# Side-chain preferences at a minibinder interface with ribosomal protein bS18

The starting design was a helical minibinder of 63 residues, modelled with its second and third helices against the small ribosomal subunit protein bS18 of Chlamydia felis.

Target sequence: MNKPVHNNEHRRKRFNKKCPFVSAGWKTIDYKDTETLKKFITERGKILPRRITGVSSRFQGILTLAIKRARHIGFLPFVGED

Starting binder sequence: GPLTDAEKVEKMKELMDEYERLAKSKVAKVLLYNIKEAFEENPVEIARDYLPDMAEMVREAAQ

Modelled complex:
């Protein structure tokens, strides 16, 4: 699905977005860090896709789990209606 | 009536500029850069899909 990497000399012309978590040096995501988690969910509660956020495939899984846990235990507020 | 696509695109620009002024963490700054890149590639799609989300991000950062 993704485009193949052809040549190192041309990678800077069209490379994928940088993962915010990798760029910040994170190793994991704390489900209690609601300030961070809120940045990656829609007002309706959907998790933003990697195409938009640039989150790596590894961190997308970690992020998804953290968001689900935070909601389950009430750490992450719902936006919109109760 | 509902916002036109052009109005959504302009509002999205305003919100992204405001968030840039408010964002403090490296995670937030890289996220915004990526959102801006996606918006430049397809402004109407991103505005349609993410305008309310961008508004919420700005609202929270302003607190």

Helix 2 supplied most of the interface. Binder Lys26 lay against target Ser23 and Ala24, binder Val27 against target Pro20, Phe21, Trp26 and Phe40, and binder Ala28 against target Lys39. Further along, binder Val30 met target Lys18, Pro20 and Ser23, while binder Leu31 and Asn34 both reached target Thr53. On helix 3, Glu45 paired with target Arg51, Tyr50 rested on target Leu48, Pro49 and Ile52, and Asp53 touched target Thr42.

Every structure and binding effect described here was computed, not measured. Each mutant was made from and compared with the running best, initially the starting design.

## 1. Leu31→Met

Next to the running best, the Leu31→Met mutant was predicted to bind the target far worse. Leucine had nestled against target Lys39, Phe40 and Thr53, whereas the methionine mutant could not be placed reliably on the target. Both residues are hydrophobic, so the site probably depended on leucine's compact, branched shape.

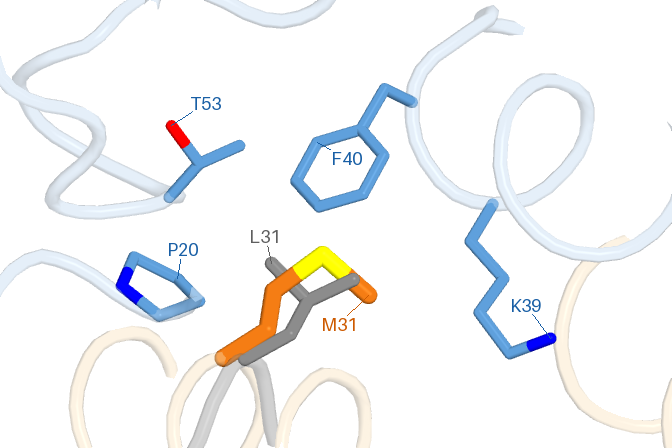
Binder Leu31→Met beside target Pro20, Lys39, Phe40 and Thr53, with the old side chain gray, the new one orange and target residues blue. Dashes in these pictures mark polar contacts in a single prediction; a bond that most other predictions lack is treated as absent in the text.

## 2. Ile46→Lys

Ile46→Lys probably impaired binding, according to the prediction. This helix 3 isoleucine had only grazed target Arg51 and Ile52. Lysine found no lasting partner, and binder Tyr50 lost its contact with target Pro49. The isoleucine may have helped position its neighbours, or a positive charge may have been unwelcome near the target's arginine.

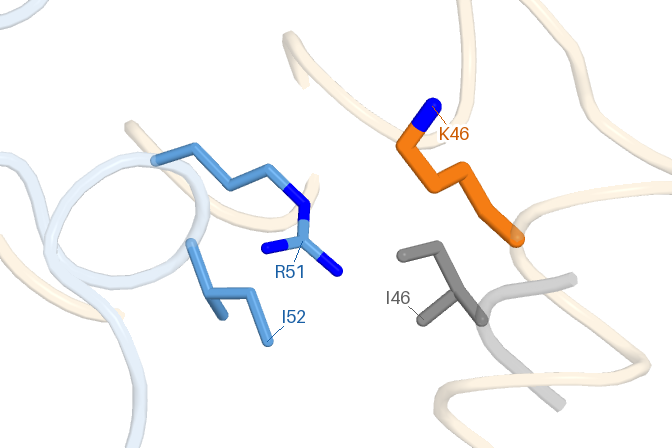
Binder Ile46→Lys with target Arg51 and Ile52.

## 3. Glu45→Asn

With Glu45→Asn made, the binder was expected to bind the target better. Glutamate had formed a salt bridge from helix 3 to target Arg51, and asparagine made no consistent target contact, so the contacts did not explain the gain. In general, an exposed salt bridge can contribute little, because both charges are already well solvated. This mutant became the running best.

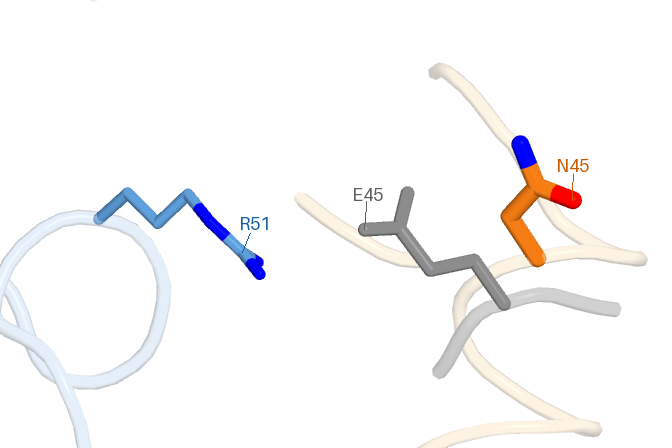
Binder Glu45→Asn with target Arg51.

## 4. Asn34→Asp

Predicted engagement of the target by the Asn34→Asp mutant waned sharply. From helix 2, asparagine had lain against target Lys17 and Thr53 and hydrogen-bonded to the backbone of target Lys18 and Thr53. The mutant yielded no dependable bound arrangement. Aspartate has nearly the same shape but lacks the amide NH₂, which suggested that hydrogen-bond donation or neutrality mattered here.

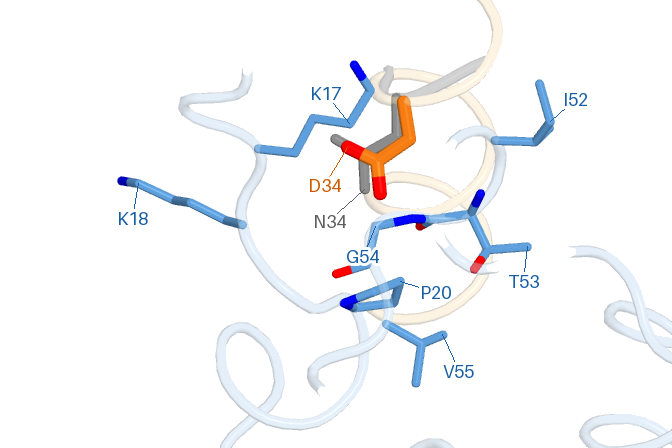
Binder Asn34→Asp, laid onto the earlier design's pose, with target Lys17, Lys18, Thr53 and nearby residues.

## 5. Tyr33→Glu

After Tyr33→Glu, predicted affinity held at about the same level. Tyrosine at this helix 2 position had no stable target contact, while glutamate formed a salt bridge with target Lys18. The new pairing brought no evident benefit, perhaps because desolvation offset the attraction, and the edit was not carried forward.

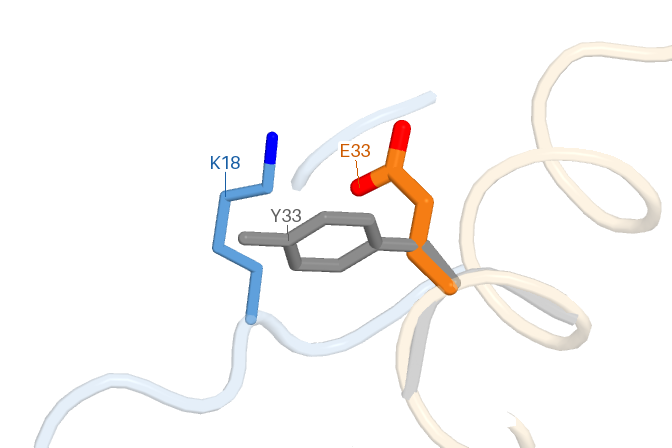
Binder Tyr33→Glu with target Lys18.

## 6. Val30→Lys

Compared with the running best, the Val30→Lys mutant was predicted to bind far worse. In the running best, this helix 2 valine sat against target Pro20 and Ser23; with lysine, the binder's placement became uncertain. A long, charged side chain probably suited this close contact poorly, particularly with target Lys18 nearby.

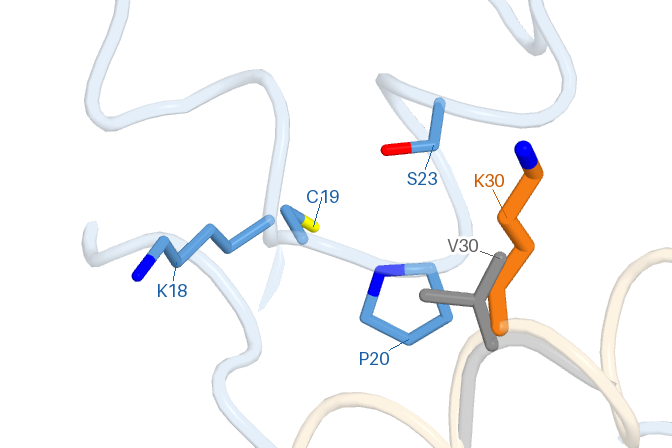
Binder Val30→Lys with target Lys18, Cys19, Pro20 and Ser23.

## 7. Val30→Gly

Val30→Gly was predicted to impair binding severely. Valine's contacts with target Pro20 and Ser23 shrank to a faint touch on the proline. Binder Lys26 also lost target Ser23, and binder Val27 lost target Pro20, although binder Ile35 gained target Ile52. Removing the side chain seemed to shift the seating of helix 2, which glycine may also have made less stable.

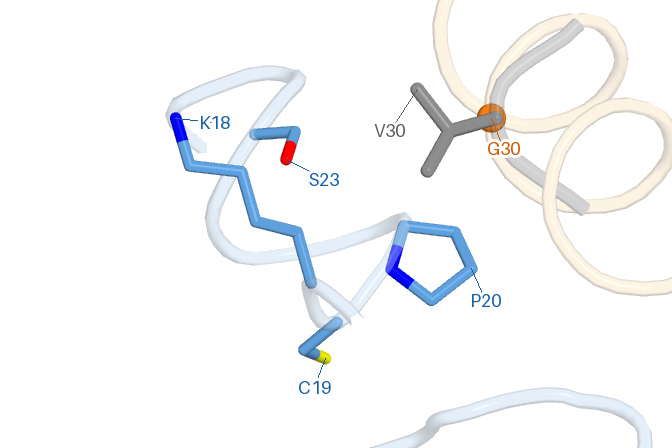
Binder Val30→Gly with target Lys18, Cys19, Pro20 and Ser23.

## 8. Asn34→Gln

With Asn34→Gln in place, the binder was expected to bind far worse. Asparagine had bonded to the backbone of target Lys18 and Thr53, but glutamine gave no trustworthy model of the complex. It retains the amide and adds a methylene group, so the loss suggested that the amide had to sit at a particular distance from the helix.

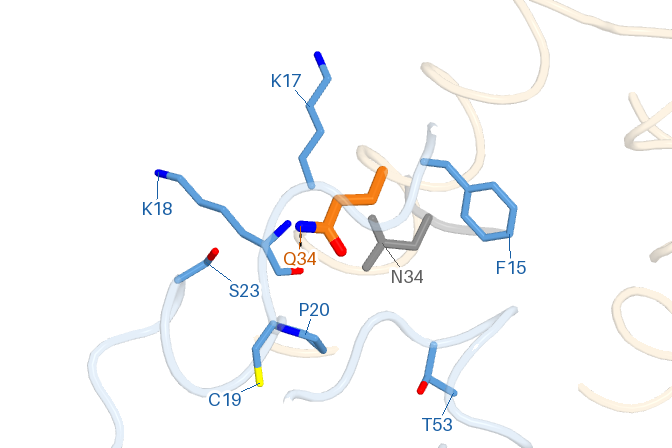
Binder Asn34→Gln with target Lys17, Lys18, Thr53 and nearby residues.

## 9. Leu31→Lys

Computed engagement of the target by the Leu31→Lys mutant fell steeply. No well-defined binding mode replaced the one in which leucine met target Lys39, Phe40 and Thr53. In that arrangement, lysine would have brought a charge against an aromatic ring and close to another lysine, both plausible penalties.

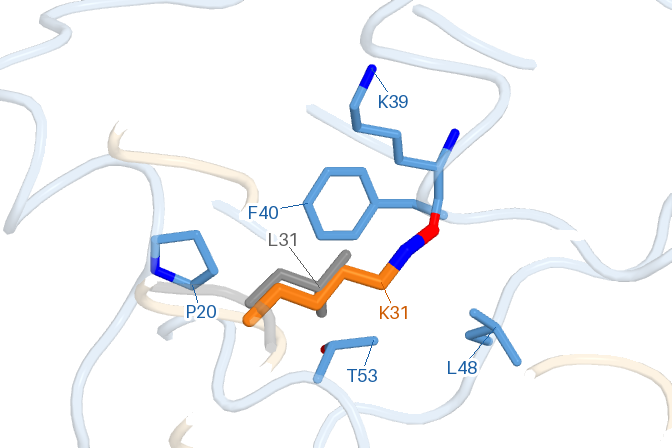
Binder Leu31→Lys with target Pro20, Lys39, Phe40, Leu48 and Thr53.

## 10. Val30→Ala

As a result of Val30→Ala, predicted affinity decreased greatly. Alanine still reached target Pro20 but not Ser23. As with glycine, binder Lys26 and Val27 lost target Ser23 and Pro20 respectively, and binder Ile35 gained target Ile52. Because alanine favors helices, the shared pattern pointed more to missing side-chain volume than to backbone flexibility.

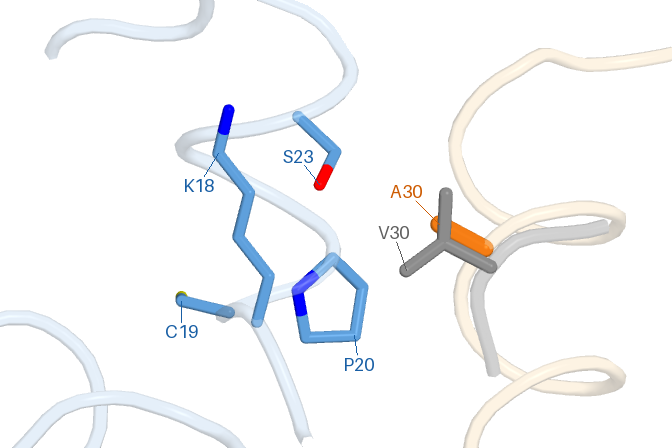
Binder Val30→Ala with target Lys18, Cys19, Pro20 and Ser23.

## 11. Asn34→Tyr

Next to the running best, the Asn34→Tyr mutant was modelled as binding far worse. Asparagine had fitted against target Lys17 and Thr53, whereas the mutant's position on the target was unresolved. The aromatic ring was probably too large for this space and unable to reproduce the amide's hydrogen bonds to the target backbone.

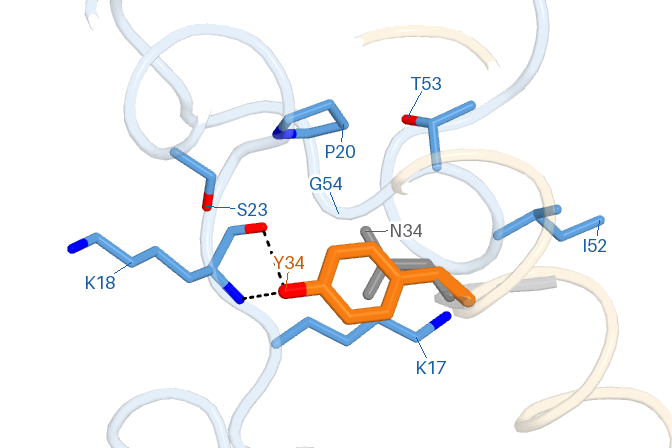
Binder Asn34→Tyr with target Lys17, Lys18, Thr53 and nearby residues.

## 12. Leu31→Gln

Leu31→Gln probably impaired binding, and by a wide computed margin. The complex could no longer be modelled reliably, leaving no contacts to compare with leucine's on target Lys39, Phe40 and Thr53. Glutamine is polar but neutral, so charge alone could not account for the losses at this position. All three replacements lacked leucine's branched hydrocarbon end, the likelier requirement.

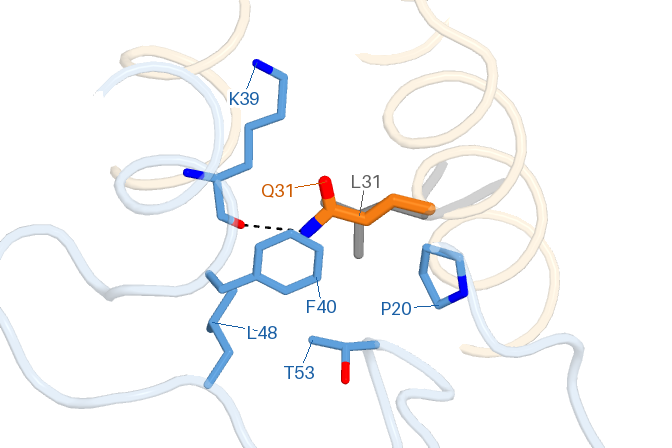
Binder Leu31→Gln with target Pro20, Lys39, Phe40, Leu48 and Thr53.

## 13. Val30→Met

Once Val30→Met was made, the binder was expected to bind the target worse. Methionine kept valine's contacts with target Pro20 and Ser23 and also reached target Lys18. Its hydrophobic bulk may explain why the loss was milder than with glycine, alanine or lysine. The contacts did not explain why it trailed valine, though ordering a flexible side chain generally carries a cost.

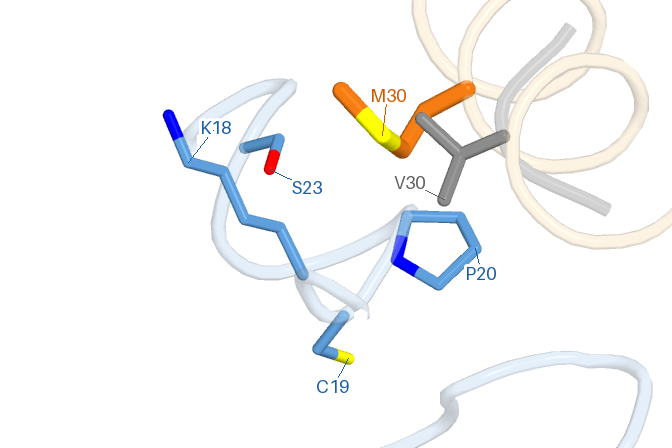
Binder Val30→Met with target Lys18, Cys19, Pro20 and Ser23.

## 14. Asn34→Ser

Modelled engagement of the target by the Asn34→Ser mutant weakened greatly. Serine still touched target Thr53 and bonded to its backbone, but the bond to target Lys18 was gone. New hydrogen bonds, from serine's backbone to target Lys17 and from binder Lys26 to the backbone of target Ser23, did not compensate. Serine's side chain was probably too short to bridge the two target segments as asparagine had.

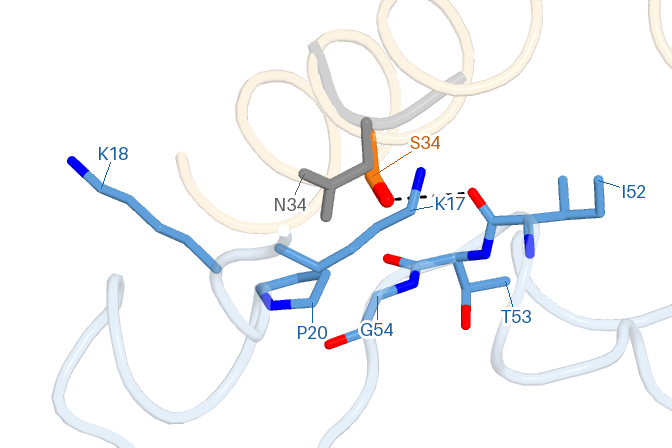
Binder Asn34→Ser with target Lys17, Lys18, Thr53 and nearby residues.

## 15. Glu56→Arg

As a result of Glu56→Arg, predicted affinity increased. Glutamate at this helix 3 position had made no persistent target contact, whereas arginine hydrogen-bonded to the backbone of target Lys38 and Ile41. Its long side chain ends in a guanidinium group that can donate to backbone carbonyls, which probably gave the helix an additional anchor. This mutant, which also carried Glu45→Asn, became the running best.

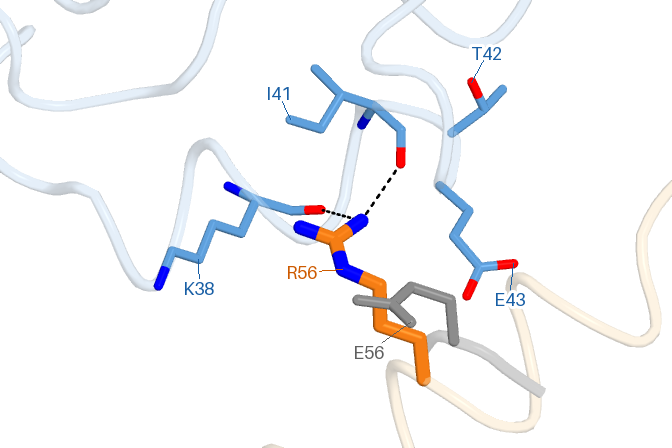
Binder Glu56→Arg with target Lys38, Ile41, Thr42 and Glu43.

## 16. Ala28→Trp

Against the new running best, the Ala28→Trp mutant was predicted to bind far worse. Tryptophan kept the helix 2 alanine's contact with target Lys39 and added target Glu35. Binder Met57 also came against target Lys39, and binder Glu60 formed a salt bridge with it, but binder Val30 lost target Ser23. The bulky ring may have disturbed the seating of helix 2 enough to outweigh the added contacts.

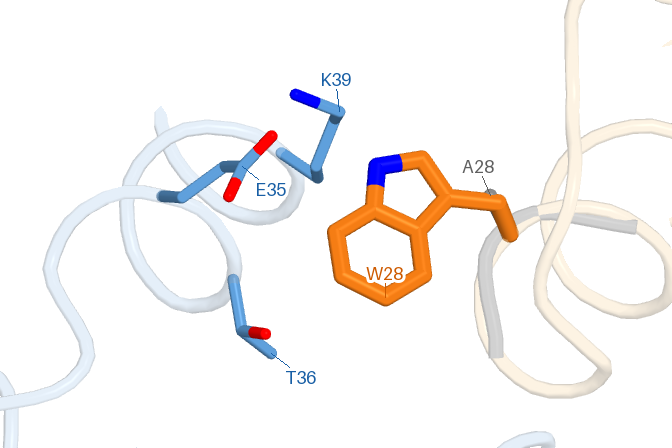
Binder Ala28→Trp with target Glu35, Thr36 and Lys39.

## 17. Pro52→Asp

Pro52→Asp probably made little difference to binding, as computed. Both proline and aspartate only brushed target Glu43 from helix 3. The position seemed too peripheral for even a like charge to matter, and the edit was not kept.

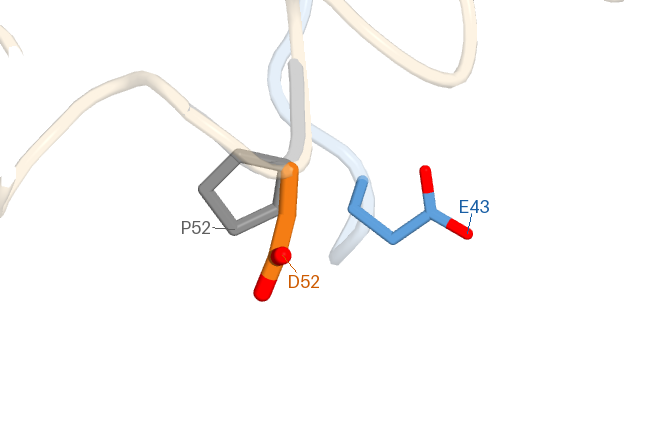
Binder Pro52→Asp with target Glu43.

## The final design and what the target favors

The best design overall combined Glu45→Asn and Glu56→Arg. It was predicted to bind far better than the starting design, and its interface was modelled with confidence.

Final binder sequence: GPLTDAEKVEKMKELMDEYERLAKSKVAKVLLYNIKEAFEENPVNIARDYLPDMARMVREAAQ

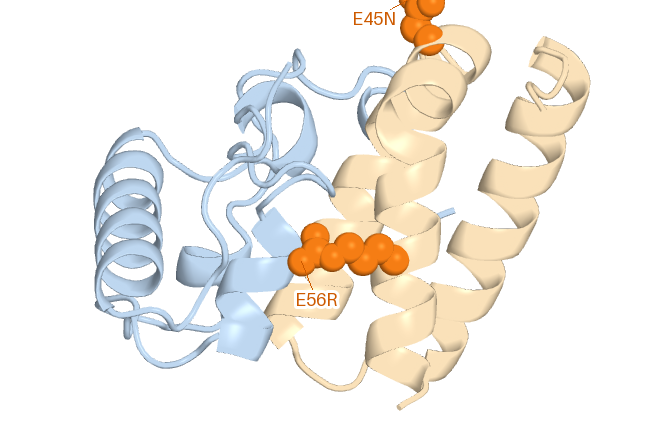
The whole final complex, with the target pale blue, the binder pale orange and the side chains from Glu45→Asn and Glu56→Arg as orange spheres.

The predictions favored a closely fitted helix 2 as the core of the interface. They preferred leucine at binder position 31, against target Lys39, Phe40 and Thr53; valine at 30, against target Pro20 and Ser23; and asparagine at 34, linking the backbone of target Lys18 and Thr53. At binder position 28, small alanine was much preferred to tryptophan. Binder Val27 and Tyr50 covered hydrophobic target patches, with further contacts from binder Lys26, Glu37, Glu41 and Asp53, but none of these was varied.

On helix 3, the predictions favored arginine at 56, within reach of the target backbone, asparagine over glutamate at 45, and isoleucine over lysine at 46. Binder positions 33 and 52 tolerated the acidic residues tried. The changes to avoid were altered size, shape or polarity at binder positions 30, 31 and 34, and large bulk at 28. Extra contacts and salt bridges did not by themselves improve predicted binding, which appeared to depend more on snug hydrophobic fit and well-placed hydrogen bonds to the target backbone.